# Mutating a minibinder against a Sphingomonas virulence-associated protein

Target sequence: MTTDTQTVEPGRQAADLQQLFDGKVPQQVLESARAHLESRPLVAGSSGDATLIITGGITGQLQCVVDDGPTFLGHFWGGGPASRSPGSIHTDDPERLYSQSTSFMLVATPVYVSLIFLDDSGNALGSFQGRAIGTISGSYGGTGSWS

Starting binder, 70 residues: YIEEIVKAFLDSMEIDAKSGKSERTIRLAFLMAEGRQSDVLRAQGVPEEEIKEIFRKAYEKLQEIIKAAQ

Modelled complex:
Amino acid sequence: MTTDTQTVEPGRQAADLQQLFDGKVPQQVLESARAHLESRPLVAGSSGDATLIITGGITGQLQCVVDDGPTFLGHFWGGGPASRSPGSIHTDDPERLYSQSTSFMLVATPVYVSLIFLDDSGNALGSFQGRAIGTISGSYGGTGSWS
Amino acid sequence: YIEEIVKAFLDSMEIDAKSGKSERTIRLAFLMAEGRQSDVLRAQGVPEEEIKEIFRKAYEKLQEIIKAAQ
């Protein structure tokens, strides 16, 4: 039984997302992302291991590298310090996730990082959940795609 | 300094527009970037009216970028 050694409670993640993005995105985007975070299965059908890599600078870039899988490359405004967070990717539909993601929301706290992948309508398709490394904090968003 | 950051952001969005990302995706990314950067500027003591003007001008440039990419 090794299903959640670094799992943060889904309700806490959803509340943090709401607090950090309230007033910054349409309500439907928030509701979709919160529903994804609150409804994720804790044990079954999730995904594989991944690493979130953030490079600092004036324009921030991130990569979510799935072990033996694709890489998400994203760009966001207001860069920050570089970081690297081990974690896992979670989705109910990997084909949609990898083919339809066009943007993302990023939540960082002292405990965890959560990267939510969105389609063209702002619907959450999946997420990366990882351990905080203590170098970023707050909310970010931008565009990206898997390749 | 702020102008360099806004230019870098708009350059990134111009690349997105030319690569085929939809206007809806680009507008959502702009909203998130505006929200994040407004919080940063506010914490640095920049008056709200200046923050709004910065992003009003940035939004006008974004509209030009989107139109040019159609």
């Amino acid at each position: 039984m090794t299903t959640d050694t670094q799992t943060v409670e889904p309700g806490r993640q959803a509340a943090d997302l709401q607090q950090l993005f309230d007033g910054k995105v349409p309500q439907q985007v928030l509701e979709s992302a919160r529903a994804h975070l609150e409804s994720r299965p804790l044990v079954a059908g999730s995904s594989g291991d991944a690493t979130l890599i953030i490079t600092g600078g004036i324009t921030g870039q991130l990569q979510c590298v799935v072990d033996d899988g694709p890489t998400f490359l994203g760009h966001f405004w207001g860069g920050g310090p570089a970081s690297r967070s081990p974690g896992s990717i979670h989705t109910d539909d990997p084909e949609r996730l990898y083919s339809q993601s066009t943007s993302f929301m990023l939540v960082a706290t002292p405990v965890y990082v959560s990267l939510i992948f969105l389609d063209d309508s702002g619907n959450a398709l999946g997420s990366f959940q990882g351990r905080a490394i203590g170098t970023i904090s707050g909310s970010y968003g931008g565009t990206g795609s898997w390749s | 300094y702020i102008e360099e950051i806004v230019k870098a952001f708009l350059d990134s969005m111009e690349i997105d527009a030319k690569s085929g990302k939809s206007e809806r995706t680009i507008r959502l990314a702009f909203l998130m970037a505006e929200g994040r950067q407004s919080d940063v500027l506010r914490a640095q003591g920049v008056p709200e009216e200046e923050i709004k003007e910065i992003f009003r001008k940035a939004y006008e440039k974004l509209q030009e970028i989107i139109k040019a990419a159609q």

All structures and changes in binding described here are computed, not measured.

## Trial 1: M32->E and G35->Q

Together, M32->E and G35->Q are predicted to impair binding severely. In helix 2, M32 rests against target F21, V25 and G141, while G35 grazes target K24. The variant has no reliable pose. Burying a charge in a hydrophobic patch could be responsible, but either mutation may contribute. The starting binder remains the working design.

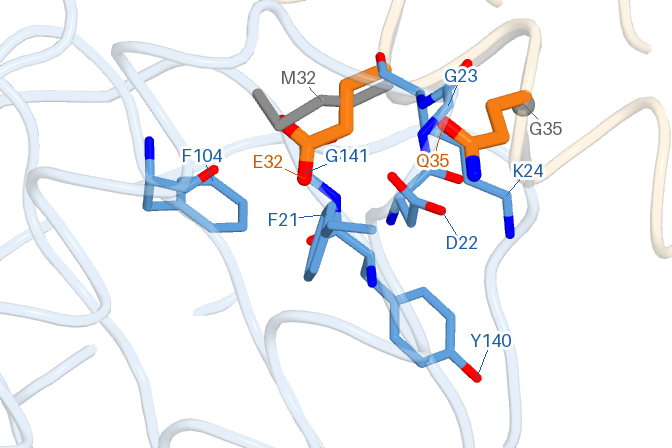
M32->E and G35->Q overlaid on the earlier pose near target F21, K24 and G141, with old side chains gray, new ones orange and target residues blue. Only one of the repeated predictions is pictured each time, with dashes for its possible hydrogen bonds; the text counts only contacts that most of the models share.

## Trial 2: S22->H and T25->Y

S22->H with T25->Y makes predicted binding much weaker. Loop residue S22 hydrogen-bonds to target D120, and T25 in helix 2 to target T102 and D120. Rings may not fit where these small hydroxyl side chains sit, though no dependable pose emerges to check. Both are dropped.

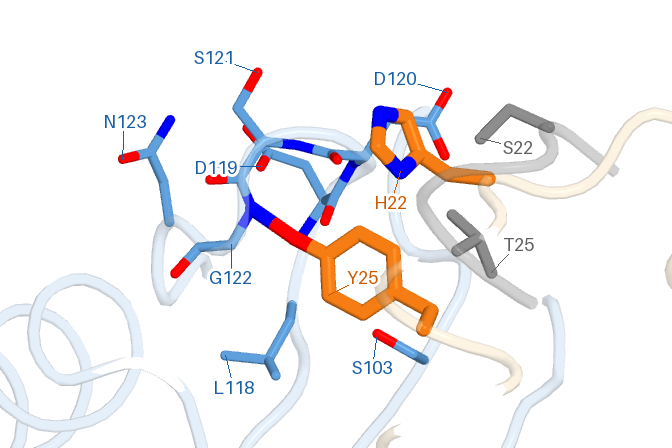
S22->H and T25->Y near target L118, D120 and S121.

## Trial 3: L31->R

If L31->R is engineered into this binder, the target is expected to find it an unchanged partner. Leucine in helix 2 only brushes target K24 and P26, whereas arginine lays its long side chain against V25 and P26. The closer contact brings no evident benefit, and L31 stays.

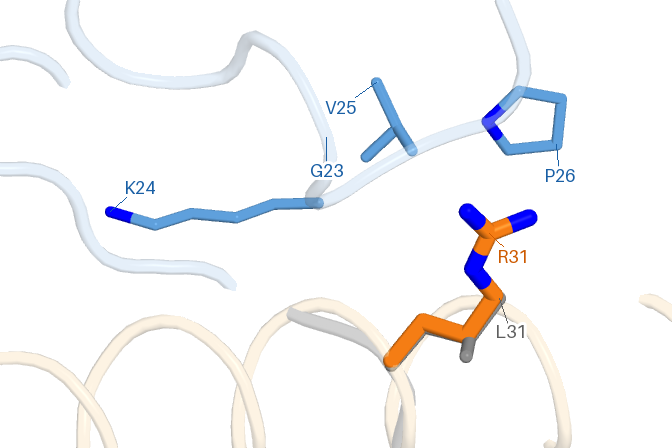
L31->R beside target K24, V25 and P26.

## Trial 4: R24->H

Calculations indicate that R24->H is neutral toward complex formation. Arginine in helix 2 makes a salt bridge with target D120 and a hydrogen bond to S121. Histidine bonds to the D120 backbone and leans on S121, which may compensate. R24 is retained.

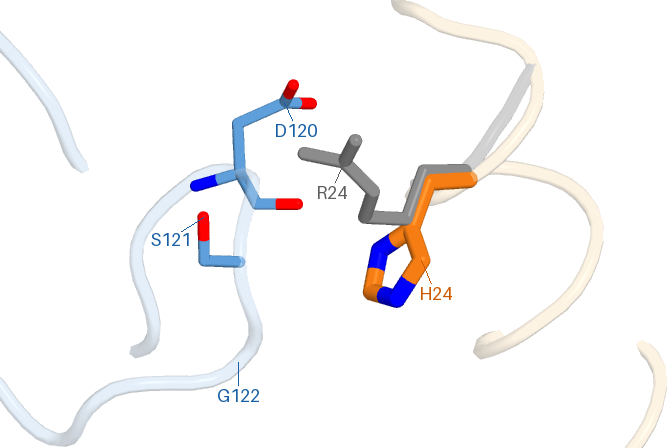
R24->H beside target D120 and S121.

## Trial 5: I5->V and V6->I

Introducing I5->V and V6->I leaves predicted affinity about the same. In helix 1, position 5 trades target I58 for G78 and still touches W77, while position 6 loses W77. Binder E4 picks up I58, and S12 and M13 reach W77, so contacts seem merely redistributed. Neither mutation is kept.

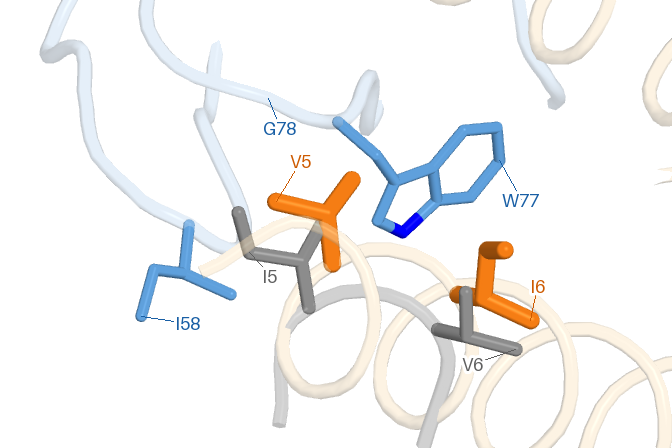
I5->V and V6->I near target I58, W77 and G78.

## Trial 6: I5->Y and A29->L

The variant with I5->Y and A29->L is expected to bind less tightly than the working design. Tyrosine keeps target W77 but loses I58. Leucine in helix 2 reaches beyond target G142 to T143, which binder K21 stops packing against. Binder S12 and D16 gain hydrogen bonds to target H75. Crowding beside the glycine-rich strand is plausible, but neither mutation is tested alone. Both are discarded.

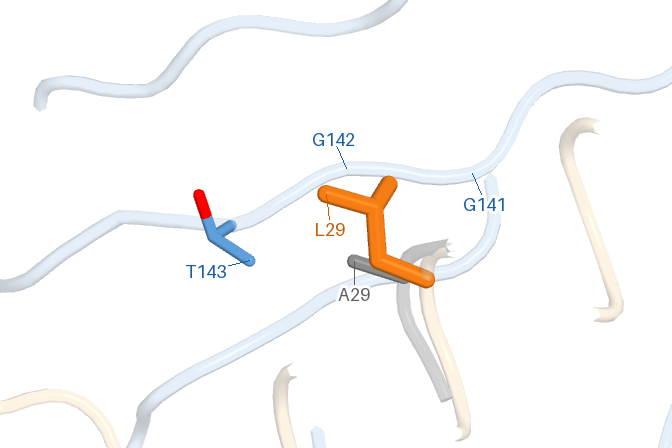
A29->L against target G141, G142 and T143.

## Trial 7: S12->H

S12->H is predicted to improve binding. Serine in helix 1 hardly reaches target H75, whereas histidine packs against both H75 and W77. The larger side chain may cover these rings better. H12 enters the working design.

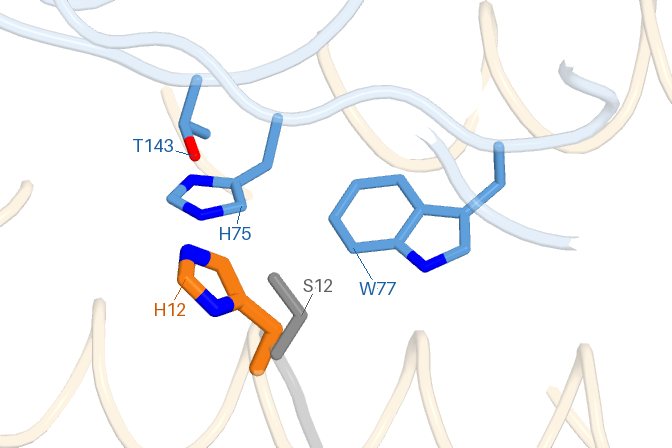
S12->H near target H75, W77 and T143.

## Trial 8: I26->S and L31->R

I26->S with L31->R makes predicted binding stronger. Position 26 in helix 2 has no lasting target contact before or after, and R31 again lies on target V25 and P26. Binder I5 gains target G78, while D16, L28 and A33 lose packing. L31->R alone was neutral earlier, hinting at a role for S26 or the combination, but the contacts do not explain the gain. Both are carried forward.

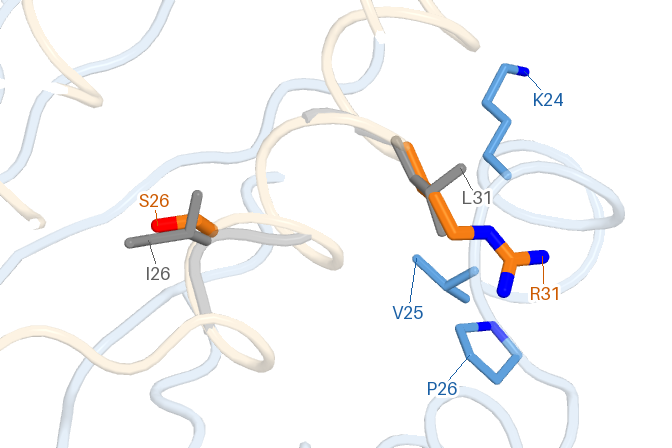
I26->S and L31->R, with target K24, V25 and P26.

## Trial 9: R36->H

With R36->H engineered in, the target is expected to find the binder a looser partner. Histidine in helix 2 preserves arginine's packing on target Y140 and its hydrogen bond to the S139 backbone, but loses the bond to Y140, perhaps for lack of reach. Helix 1 also rearranges its contacts, with binder Y1 and I5 leaving target I58. R36 stays.

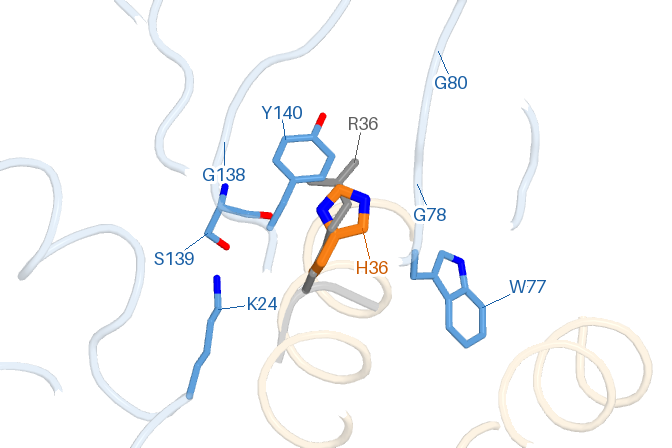
R36->H near target S139 and Y140.

## Trial 10: A33->F

Calculations indicate that A33->F favors complex formation. Alanine in helix 2 no longer touches the target consistently, while phenylalanine reaches target W77. Packing an aromatic ring against tryptophan apparently outweighs the contacts that binder I5, T25 and A29 lose with target I58, D120 and G142, respectively. F33 joins the working design.

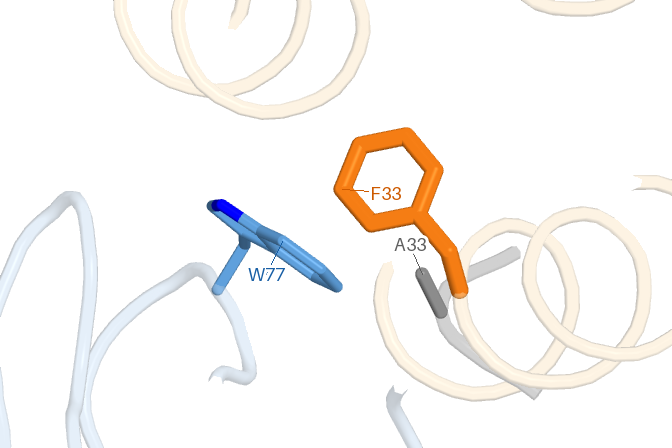
A33->F beside target W77.

## Trial 11: M32->F and F33->K

Introducing M32->F and F33->K sharply decreases predicted affinity. F32 keeps methionine's partners and adds target M105 and L118. K33 touches target F76 and W77, while binder E4 and I5 lose their packing. The ring at 32 may be too bulky, or lysine a poor replacement beside tryptophan. Wider contact need not mean better fit, and both are rejected.

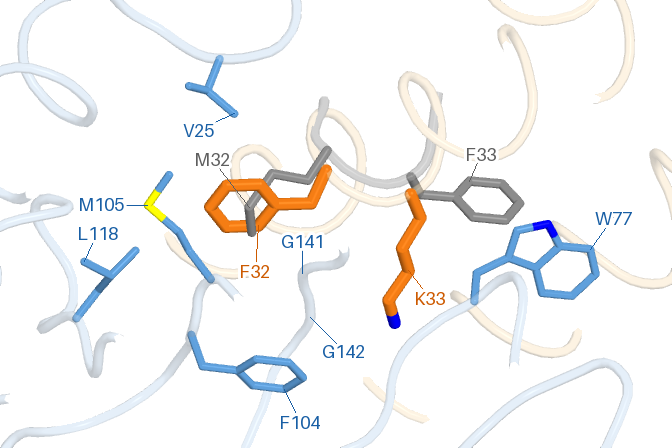
M32->F and F33->K among target V25, W77, M105 and L118.

## Trial 12: Y1->G and Q63->M

The variant with Y1->G and Q63->M is expected to bind more tightly than the working design. The terminal tyrosine only skims target I58, and glycine makes no persistent contact. Neither residue at 63, in helix 3, engages the target. The contacts leave this gain unexplained, and both mutations are kept.

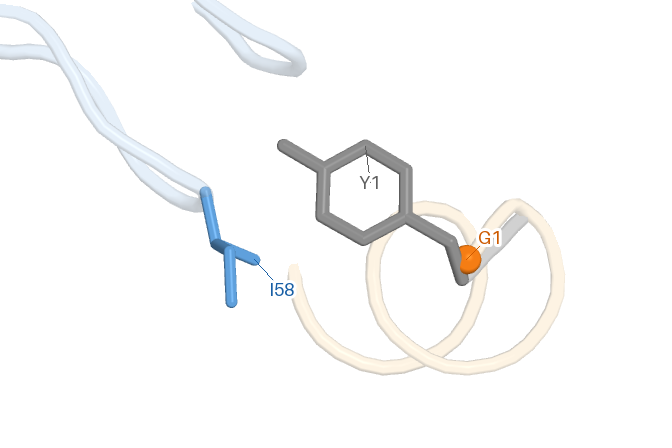
Y1->G near target I58.

## Trial 13: D16->P

D16->P is predicted to impair binding. Aspartate in helix 1 hydrogen-bonds to target T143; proline loses that bond and, lacking a backbone NH, tends to disrupt helices. Binder H12 gains a bond to T143, but loop residue K21 loses T143 and its bond to the target G144 backbone, suggesting a local distortion. D16 remains.

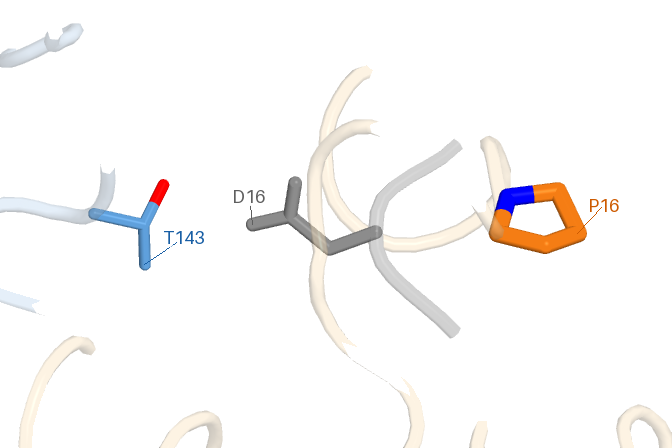
D16->P beside target T143.

## Trial 14: H12->S and R31->L

Reverting with H12->S and R31->L makes predicted binding no different. S12 gives up target H75 but touches and hydrogen-bonds to W77. L31 keeps target P26 without V25, and binder A8 gains target I58. Histidine's earlier advantage may therefore depend on the surrounding sequence. The working design keeps H12 and R31.

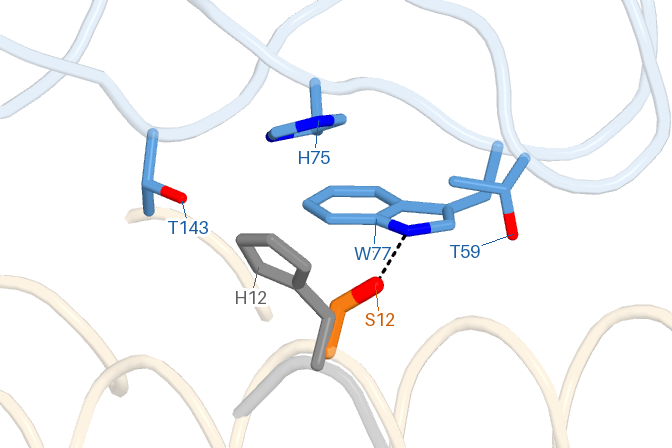
H12->S near target H75 and W77.

## Trial 15: E4->N

If E4->N is built into the binder, the target is expected to find it much the same partner. Glutamate in helix 1 rests on target I58, which the shorter asparagine scarcely reaches. This contact appears to contribute little, and E4 stays.

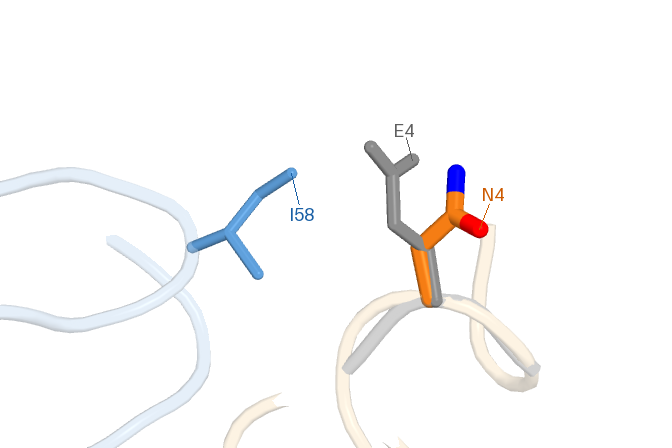
E4->N beside target I58.

## Trial 16: R24->H

Calculations indicate that R24->H is again neutral toward complex formation. As before, the salt bridge to target D120 and hydrogen bond to S121 give way to a D120 backbone bond and packing on S121. The charge pair seems replaceable in both backgrounds. R24 is retained.

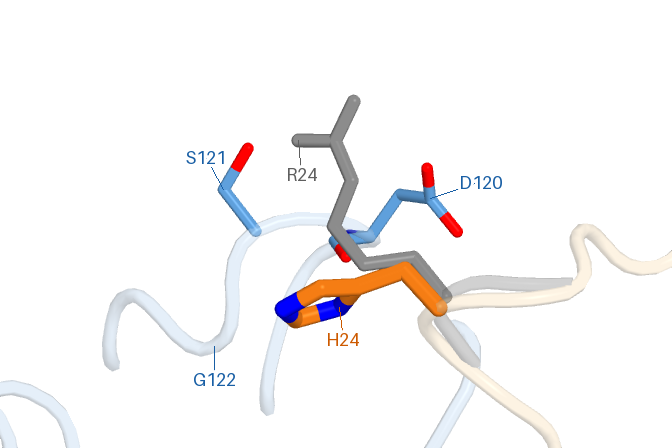
R24->H next to target D120, S121 and G122.

## Trial 17: H12->Q

Introducing H12->Q leaves predicted affinity essentially unchanged. Glutamine lies against target H75 and W77 as histidine does, suggesting that this position needs no ring. H12 stays.

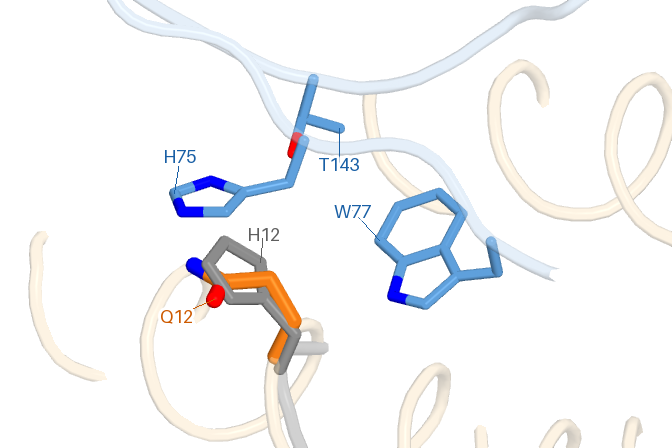
H12->Q against target H75 and W77.

## Trial 18: D39->N

The D39->N variant is expected to bind about as well as the working design. Aspartate in helix 2 forms a salt bridge with target K24, which neutral asparagine only grazes. Such pairs often add little when water competes for the charges, as may happen here. D39 is kept.

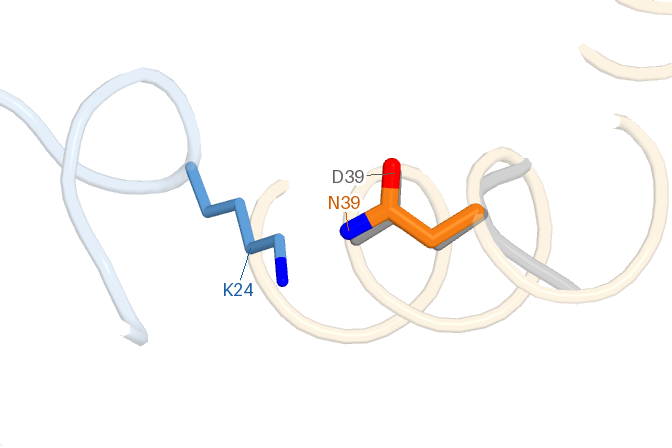
D39->N beside target K24.

## The final design

The best design overall comes from trial 12 and is predicted to bind far better than the start, with a confidently modelled interface. It carries Y1->G, S12->H, I26->S, L31->R, A33->F and Q63->M.

Final sequence: GIEEIVKAFLDHMEIDAKSGKSERTSRLAFRMFEGRQSDVLRAQGVPEEEIKEIFRKAYEKLMEIIKAAQ

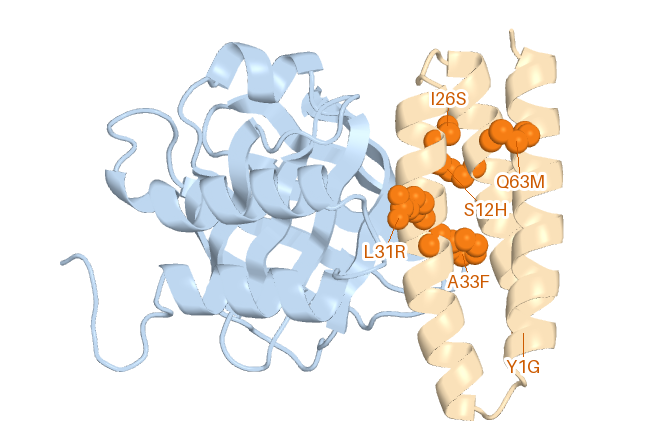
The final complex, with the target pale blue, the binder pale orange and side chains that differ from the start as orange spheres.

## What this target wants from a binder

The predictions favor surrounding target W77, here with binder I5, F9, H12, M13 and F33. Phenylalanine beats alanine at 33. Position 12 accepts histidine or glutamine, and serine in some contexts. Flexible, hydrophobic M32 covers target F21, V25 and G141.

Among polar contacts, the models favor arginine at 36 for target S139 and Y140, and retaining D16 and K21 along target T143 and G144. Small hydroxyl side chains at 22 and 25 appear to suit target D120 and T102. The salt bridges from 24 and 39 each look dispensable, and 4 and 31 are tolerant. Positions 1, 26 and 63 change in favorable pairs without steady target contacts, so their roles remain uncertain.

The predictions argue against proline at 16 and histidine at 36. With less certainty, because these were tried only in pairs, they also discourage rings at 22 and 25, glutamate or phenylalanine at 32, lysine at 33, and extra bulk at 5, 29 and 35.